# Shaping an antibody Fv against a DUF2384 domain-containing protein

The target, a DUF2384 domain-containing protein: MSVSFDTVRSLRKLVRLKLGATELERAYLNAPQTALGDRSPQEILERRDFYEIMRLSVMVSSMSPPNHSDTQAA

The starting Fv: VH: QVQLVQSGAEVKKPGASVKVSCKASGYTFTDEAMHWVRQAPGQGLEWMGRILPWDGDTKYAPRLQDRVTMTRDTSTSTVYMELSSLRSEDTAVYYCARVDPGQIHIAYWGQGTTVTVSS VL: DVVMTQSPLSLPVTLGQPASISCKSSQSLLDSEGDNDLNWFQQRPGQSPRRLIYEASNRASGVPDRFSGSGSGTDFTLKISRVEAEDVGVYYCMQSNQVPYTFGQGTRLEIK

Predicted complex (target, then binder):
Amino acid sequence: MSVSFDTVRSLRKLVRLKLGATELERAYLNAPQTALGDRSPQEILERRDFYEIMRLSVMVSSMSPPNHSDTQAA
Amino acid sequence: QVQLVQSGAEVKKPGASVKVSCKASGYTFTDEAMHWVRQAPGQGLEWMGRILPWDGDTKYAPRLQDRVTMTRDTSTSTVYMELSSLRSEDTAVYYCARVDPGQIHIAYWGQGTTVTVSS
Amino acid sequence: DVVMTQSPLSLPVTLGQPASISCKSSQSLLDSEGDNDLNWFQQRPGQSPRRLIYEASNRASGVPDRFSGSGSGTDFTLKISRVEAEDVGVYYCMQSNQVPYTFGQGTRLEIK
């Protein structure tokens, strides 16, 4: 089962919003993760498999801010 | 018809705080990021930060991070920007601005809120 | 912080003639998909800013086709093919490649 390219594009943009910088987005997208079966988020996005994309989407939506202090979060 | 309606003008003294509201309508409030940008009289634009309404996640400009707090109320579809320890250089028009659906780029702007800081 | 530099800062133009505004960034604005995180806004006198161009070259909905954007990496250009009276205002570029988002100084377009 394959998800649309628009869904992949939206998820990439969410990663960027959560991380705040293209350099951080690139690092995240290219890093293999155990939770993704040792695939990188970029590999998941290229495969567009429904279940893999849903798992990645949950991970990104739950992502904590990577900035200077958790105590500044509203 | 996306609408961002901001609270009215404020006059404050140095050292005070101001809290500006931005009520959103015409779309699902929790779907899109909201940004704040200010413009001092006769000056250019300065990005202050953004809030993600679905989880409250914030990022602030480093110059302001010690003084700015952004919050939201999903039940009223409203975001707030609070700036503390006001100085005369904080006199500006403050804008809330929303991104396009599924994008990171600022697209729609509120009408602006004038905040004047004077002794 | 990414520094955005616009030129010229003042741009007098004769009605019906073309106008061109340059915006240069202190570092590349290319994102992970190869899109440029460069935006153009118009601010008419007494109004809120209005988006003209996103991703360097995509015209926003409702923006006349006489406005076009081009460029990549660090060098970007906004062009107006034929200036009309309603185009008077200040034009800003903004990068959204990384926080804090930063704006150029603005270019004031005037009819001479």
């Amino acid at each position: 089962m394959s998800v649309s390219f628009d869904t992949v594009r939206s998820l990439r943009k969410l990663v960027r919003l959560k991380l705040g910088a293209t350099e951080l987005e690139r690092a995240y997208l290219n890093a293999p993760q155990t939770a993704l079966g040792d695939r990188s988020p970029q590999e998941i996005l290229e495969r567009r498999d429904f279940y893999e994309i849903m798992r990645l989407s949950v991970m990104v939506s739950s992502m904590s801010p990577p900035n200077h202090s958790d105590t500044q979060a509203a | 018809q996306v609408q961002l309606v901001q609270s009215g003008a404020e006059v404050k003294k140095p050292g005070a705080s101001v809290k500006v509201s931005c009520k959103a309508s015409g779309y699902t409030f929790t779907d899109e990021a909201m940004h704040w940008v200010r413009q001092a009289p006769g000056q250019g634009l300065e990005w202050m930060g953004r809030i993600l309404p679905w989880d409250g996640d914030t990022k602030y400009a480093p110059r302001l991070q010690d003084r700015v707090t952004m919050t939201r109320d999903t039940s009223t579809s409203t975001v707030y920007m609070e700036l503390s320890s006001l100085r005369s250089e904080d006199t500006a028009v403050y804008y809330c601005a929303r991104v396009d659906p599924g994008q990171i780029h600022i697209a729609y702007w509120g009408q602006g809120t004038t905040v004047t800081v004077s002794s | 912080d990414v520094v955005m530099t616009q030129s010229p800062l003042s741009l007098p133009v004769t009605l019906g003639q073309p106008a061109s505004i340059s915006c240069k960034s202190s570092q590349s604005l290319l994102d992970s998909e190869g899109d440029n995180d460069l935006n153009w806004f118009q601010q008419r006198p007494g109004q809120s800013p209005r988006r003209l161009i996103y991703e360097a070259s995509n015209r926003a909905s409702g923006v006349p086709d006489r406005f076009s954007g081009s460029g990549s990496g660090t060098d970007f250009t906004l062009k107006i093919s034929r200036v009309e009276a309603e185009d008077v205002g200040v034009y800003y570029c903004m990068q959204s490649n990384q926080v804090p988002y930063t704006f150029g100084q603005g270019t004031r377009l005037e009819i001479k």

The site centers on a helix running through R12, K13, L14, R16, L17, K18 and L19, a turn at G20 and A21, and the following helix with T22, E25 and R26. It is rich in basic side chains, with leucines among them. VH gathers around L17 and K18, while VL reaches from R9 across R16 to R26.

Binder residues are marked VH or VL and numbered sequentially along each chain, and unmarked residues belong to the target. Each variant is built on the template, the best design so far, and compared with it. All structures and effects on binding described here come from computation, not experiment.

## CDR-H2 and CDR-L1 on either side of the turn

What happens when VH R50F puts an aromatic ring beside L17?

Predicted affinity rises, and this variant becomes the template. The arginine hydrogen-bonds to the backbone of L17, whereas phenylalanine rests against that leucine. A nonpolar ring plausibly suits it better, and the swap removes a positive charge facing a basic surface. Nearby, VH D57 gains a salt bridge with K18, although VH K59 lets go of L19 and G20, and VL E55 loses its salt bridge with R9.

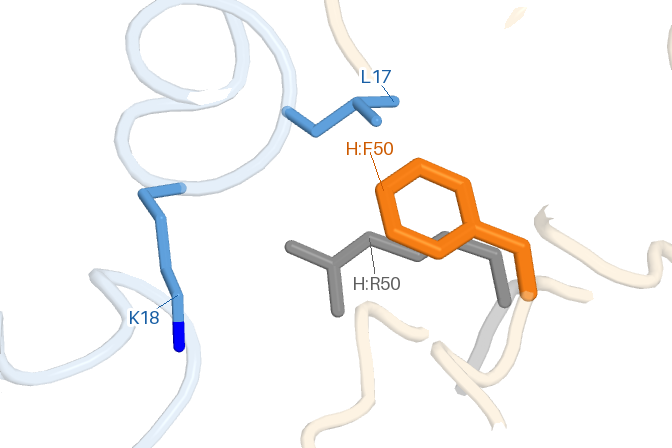
VH R50F beside L17 and K18, with the old side chain in gray, the new one in orange and target residues in blue. Throughout, dashed lines are the polar contacts of just the one model drawn; the discussion ignores those that don't recur across predictions.

How does the Fv respond to VH G102L together with VL D31F?

It ranks far worse. In the template, VH G102 only grazes K13, and VL D31 lightly brushes R16, T22 and R26. The variant has no reliably modelled binding position. Two larger, nonpolar side chains may crowd this polar surface, but their effects cannot be separated.

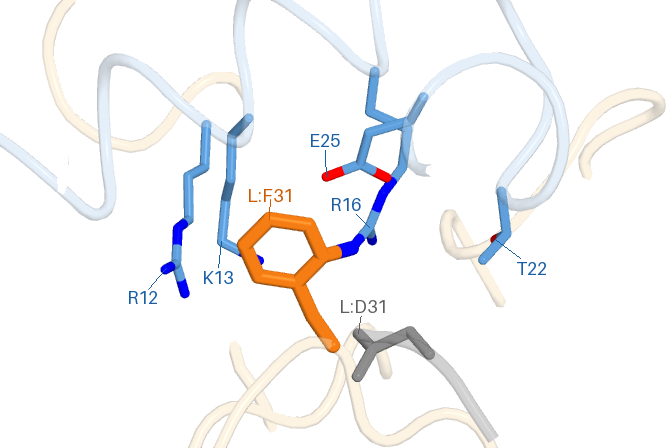
VL D31F among R12, K13, R16, T22 and E25.

What does VL S32L do on its own?

Predicted binding is essentially unchanged, and the swap is not kept. Serine's hydrogen bond to E25 gives way to leucine lying along T22, E25 and R26, while VL E33 stops packing against R12. The gains and losses appear to cancel.

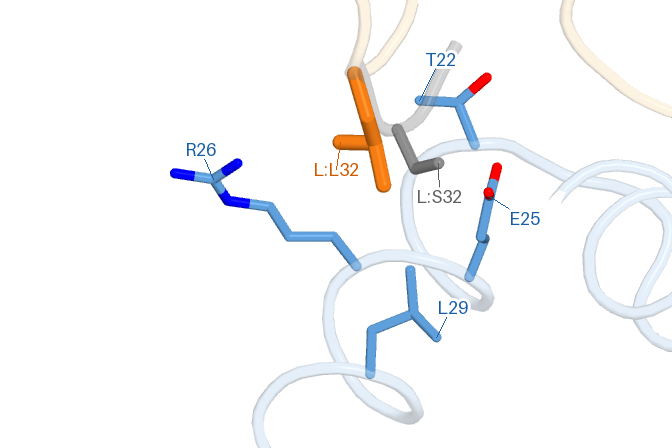
VL S32L with T22, E25, R26 and L29.

What if VH F50V replaces the ring with a small branched side chain?

Predicted affinity falls sharply. Phenylalanine lies against L17, but with valine the complex cannot be modelled with confidence. Being nonpolar is apparently not enough here, and the side chain probably also needs the size to reach L17.

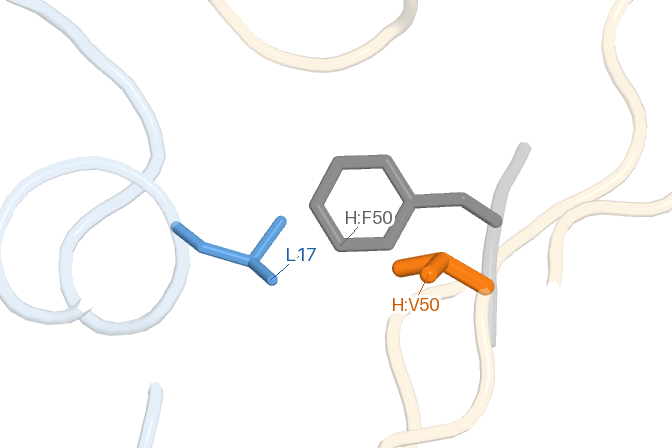
VH F50V next to L17.

How does VH K59L fare?

It is computed to be strongly unfavorable. In the template, the lysine hydrogen-bonds to the backbone of K18. Leucine has no side-chain donor to do the same, which may explain the result, though the variant yields no dependable structure to check.

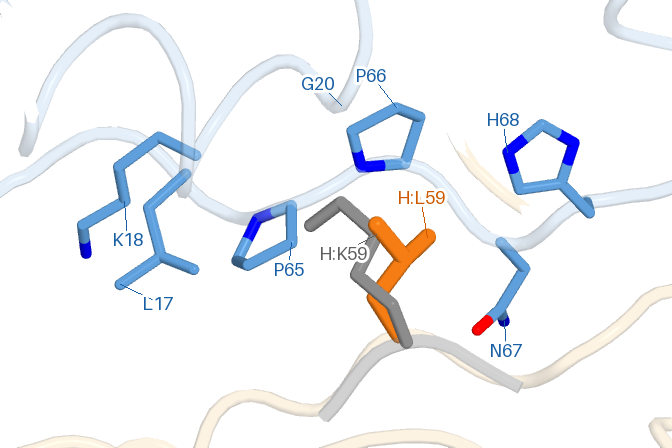
VH K59L with L17, K18, G20 and the stretch from P65 to H68.

What comes of adding charges through VH L52R and VL S32D?

The pair ranks far worse, and the Fv binds in a different modelled orientation. VH L52 leans on L17, whereas the arginine lies against L19 and hydrogen-bonds to its backbone. The VL swap trades a hydrogen bond to E25 for a salt bridge with R26. These contacts look attractive individually, but they belong to a rearranged interface that seems to fit less well overall.

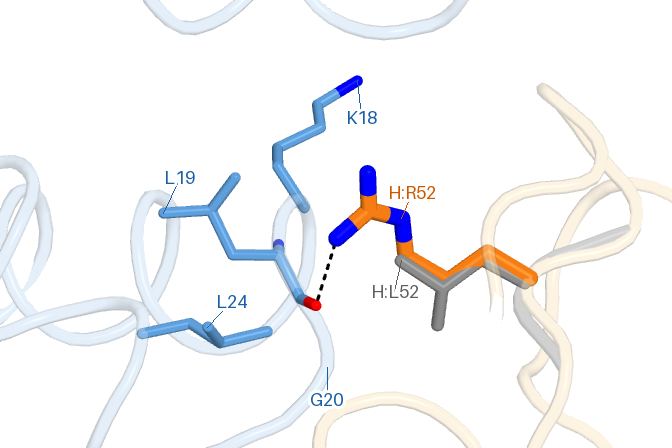
VH L52R near K18, L19, G20 and L24, with the old binder laid onto the new pose.

## The loops around R16, K18 and T22

What is the effect of VH D55N combined with VL S96Q?

Predicted binding is greatly reduced, and no trustworthy complex emerges. In the template, VH D55 forms a salt bridge with K18, and the backbone of VL S96 hydrogen-bonds to R16. Asparagine removes the charge that complements the lysine, and glutamine adds bulk close to the arginine. Either could be responsible.

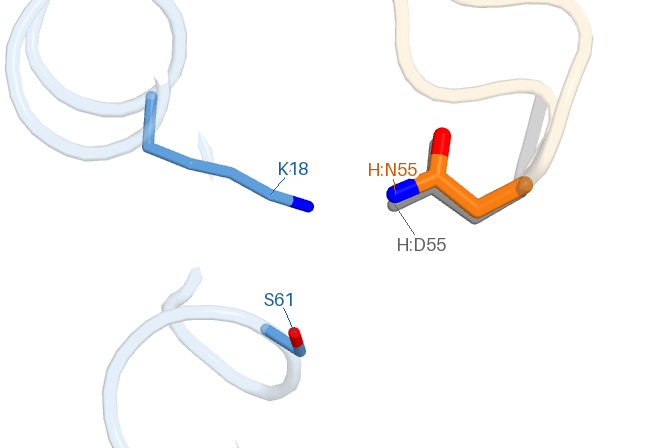
VH D55N with K18 and S61, the variant laid onto the earlier design's pose.

What if VH K59L is paired with VL N97Y?

This variant ranks far worse, with its placement on the target uncertain. VL N97 normally hydrogen-bonds to R16 through its backbone and to T22 through both backbone and side chain. Tyrosine may not fit that close arrangement, but VH K59L is already very costly alone, so little can be concluded about the ring.

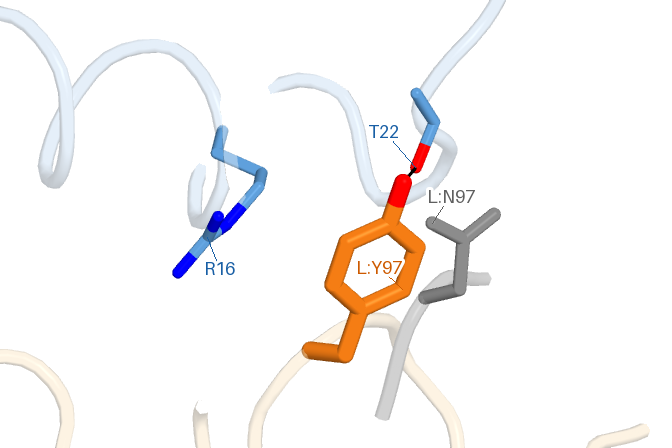
VL N97Y beside R16 and T22.

How do VL D37E and VL N97D work together?

Predicted affinity falls. The longer glutamate keeps the salt bridge that VL D37 makes with R16 and also packs against that arginine, while VL E55 gains salt bridges with R9 and K13. VL D97 still hydrogen-bonds to T22, but its backbone bonds to R16 and T22 disappear. Extra charge pairing seemingly fails to compensate for a loosened CDR-L3, though neither swap is isolated.

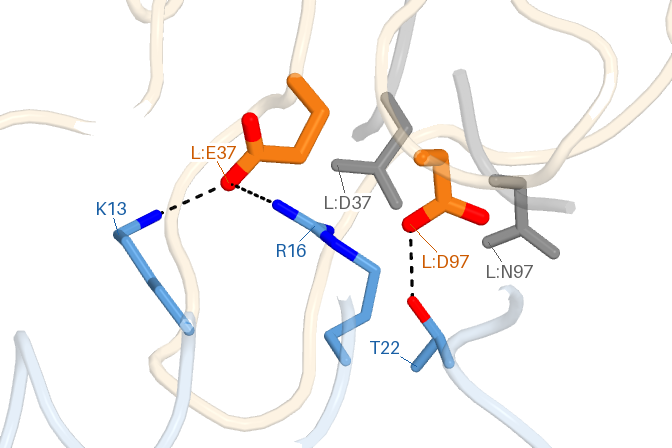
VL N97D and VL D37E with K13, R16 and T22.

What follows from VH I104P with VL D37K?

The combination is computed to be highly unfavorable. In the template, VH I104 nestles against K13, R16 and L17, and VL D37 pairs with the charge of R16. Proline would shorten that reach and constrain CDR-H3, while lysine would face a like charge. Both explanations are inferences, since the variant settles into no convincing position.

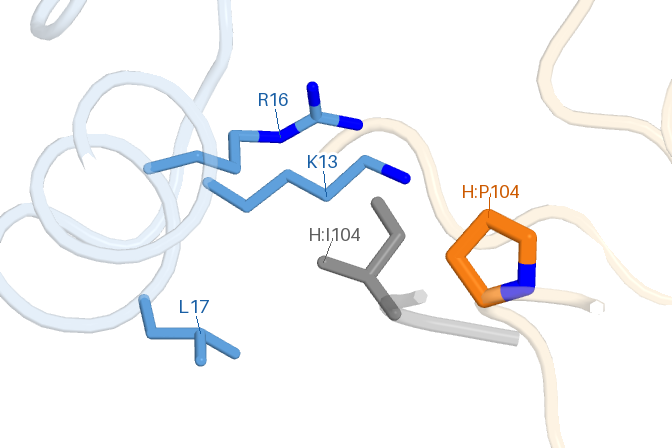
VH I104P with K13, R16 and L17, the variant laid onto the earlier design's pose.

Where do VL E33N and VL N97L leave the design?

Predicted binding is reduced. The salt bridge from VL E33 to R12 is replaced by neutral hydrogen bonds and packing at R9 and R12. VL L97 keeps its backbone bond to R16 but loses the bonds to T22. R16 also loses its contacts with VH I104 and the VL S96 backbone. Elsewhere, salt bridges form from VL D31 to R16 and from VL D35 to R9, and VH K59 meets L19, apparently without making up the difference.

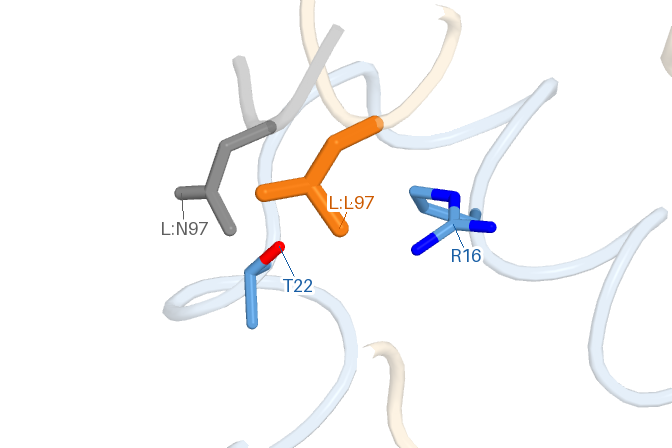
VL N97L alongside R16 and T22.

What does VH K59Y do?

Predicted affinity drops steeply, leaving no credible bound model. Tyrosine can donate a hydrogen bond, but its rigid ring may be unable to reproduce the lysine's approach to the K18 backbone. Taken with the leucine result, this suggests a preference for a slender, flexible side chain with a charged tip.

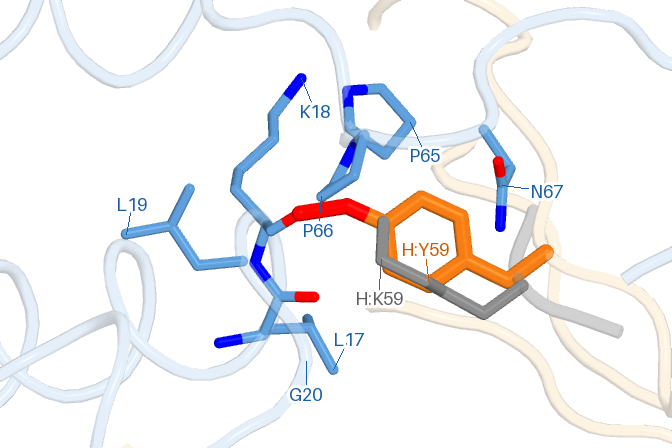
VH K59Y with L17 through G20 and P65 through N67.

And what happens when VL D35S accompanies VL N97D?

The variant ranks better, so both swaps enter the template. VL residue 35 makes no lasting target contact as either aspartate or serine. VL D97 retains the backbone bond to R16, the backbone-to-backbone bond with T22 and the side-chain bond to T22, while adding negative charge near a basic patch.

Much more of this network survives than when VL N97D comes with VL D37E, so the aspartate's effect may depend on its neighbors. No new contact explains the gain, and neither swap can take sole credit.

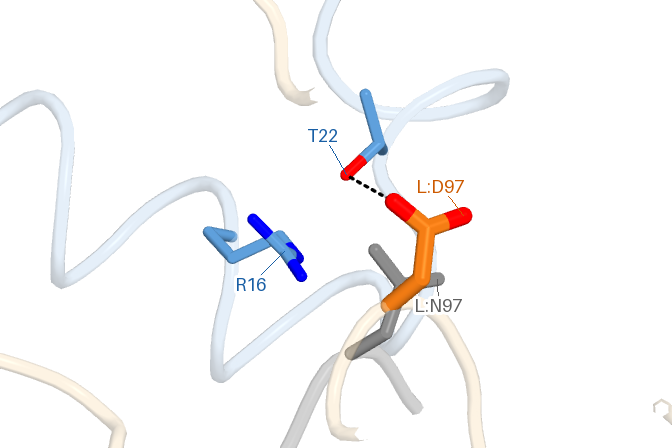
VL N97D with R16 and T22.

## The CDR-L1 edge and the VH loops

How does the template take VH G56L plus VL E33Y?

Predicted binding is much reduced, and the Fv shifts on the target. VH G56 just skims N67, and leucine likewise only skims N67 and H68. VL E33, which in this template forms a salt bridge with R9, becomes a tyrosine that lies against R12 and hydrogen-bonds to E25. The cost could come from the lost charge pair or from losing glycine's backbone freedom in CDR-H2.

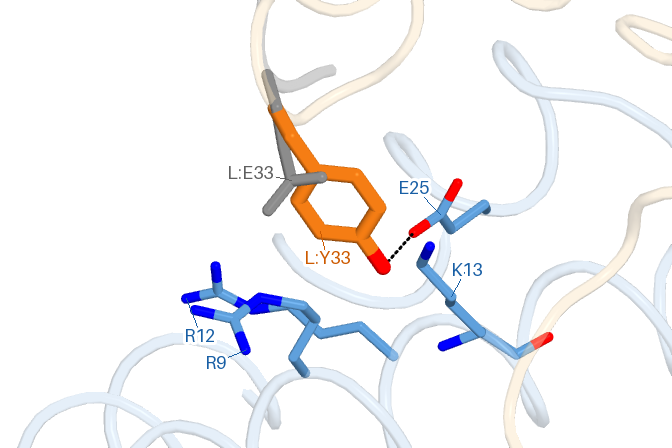
VL E33Y among R9, R12, K13 and E25.

What results from combining VH V99N with VL S32L?

Predicted binding is improved, and both swaps are carried forward. The leucine again exchanges serine's hydrogen bond to E25 for packing along T22, E25 and R26, whose side chains offer nonpolar carbon despite their polar groups. VH V99 has no consistent target contact, and the asparagine only just reaches L17.

Because VL S32L is neutral in an earlier template, the gain may involve VH V99N, the pairing or the changed background. The contacts do not settle which.

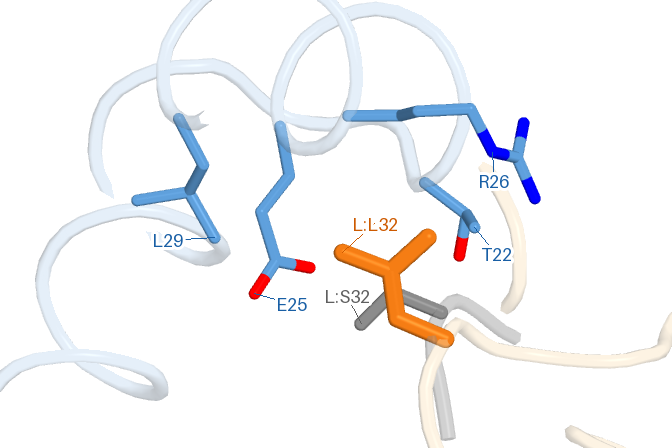
VL S32L next to T22, E25, R26 and L29.

What about VL L32R together with VL E33H?

This pair ranks far worse and cannot be placed reliably on the target. The template's VL L32 covers T22, E25 and R26, while VL E33 makes only glancing contact with R12. Arginine might in principle pair with E25, but the swaps make CDR-L1 more positive near R12, R16 and R26, so repulsion is a plausible cause.

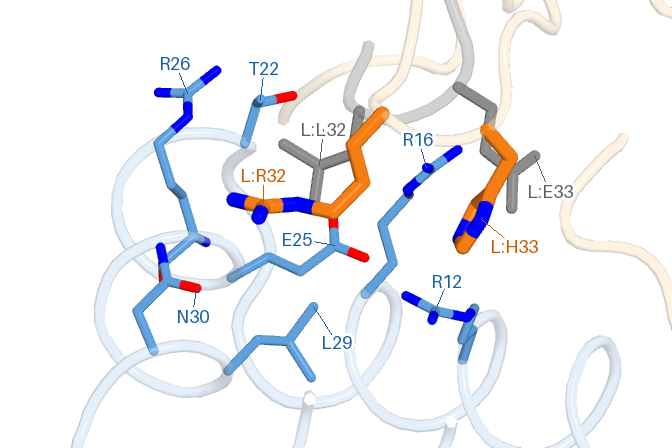
VL L32R and VL E33H with R12, R16, T22, E25, R26, L29 and N30.

What changes with VH I104S?

Predicted affinity falls, and the template keeps its isoleucine. That side chain presses against R16 and L17, which the smaller, polar serine hardly reaches. As this is the only swap, lost nonpolar packing is the likely explanation.

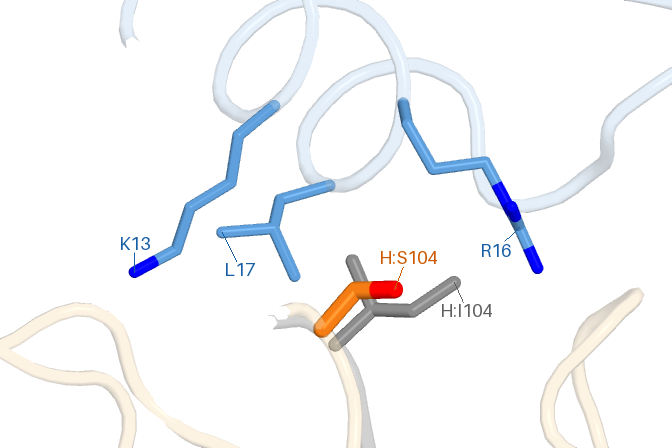
VH I104S beside K13, R16 and L17.

## The interface as a whole

The best design carries VH R50F and VH V99N with VL S32L, VL D35S and VL N97D. It ranks far better than the starting Fv, and its interface is predicted with moderate confidence.

Its sequence: VH: QVQLVQSGAEVKKPGASVKVSCKASGYTFTDEAMHWVRQAPGQGLEWMGFILPWDGDTKYAPRLQDRVTMTRDTSTSTVYMELSSLRSEDTAVYYCARNDPGQIHIAYWGQGTTVTVSS VL: DVVMTQSPLSLPVTLGQPASISCKSSQSLLDLEGSNDLNWFQQRPGQSPRRLIYEASNRASGVPDRFSGSGSGTDFTLKISRVEAEDVGVYYCMQSDQVPYTFGQGTRLEIK

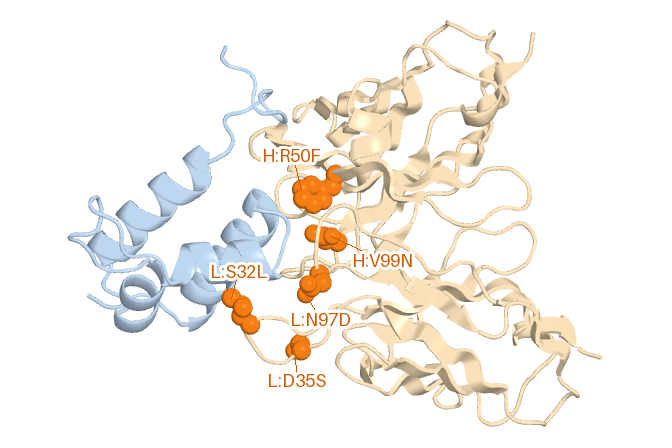
The whole final complex, with the target in pale blue, the binder in pale orange and side chains that differ from the start as orange spheres.

What, then, does this target want from a binder?

The predictions favor substantial nonpolar side chains around L17, supplied by VH F50, VH L52 and VH I104, with VH W54 against L14. Beside this patch, K18 is best met by acids at VH 55 and VH 57, and by lysine at VH 59 to bond with its backbone.

Across the turn, the favored designs keep the CDR-L3 backbone close to the target. VL S96 and VL D97 bond to R16, VL V99 bonds to G20, and VL Q98 rests on A21. A short polar side chain at VL 97 engages T22, as does VL D37 in the final model. Leucine at VL 32 fits along the second helix, though it brings no predicted gain alone.

The predictions argue most directly against shrinking VH F50 or VH I104 and against putting leucine or tyrosine at VH 59. Paired swaps suggest, less certainly, avoiding positive charge or aromatic bulk in CDR-L1 and large replacements for the VH loop glycines. New salt bridges do not appear to be worth giving up the packing at L17 or the backbone bonds around R16 and T22.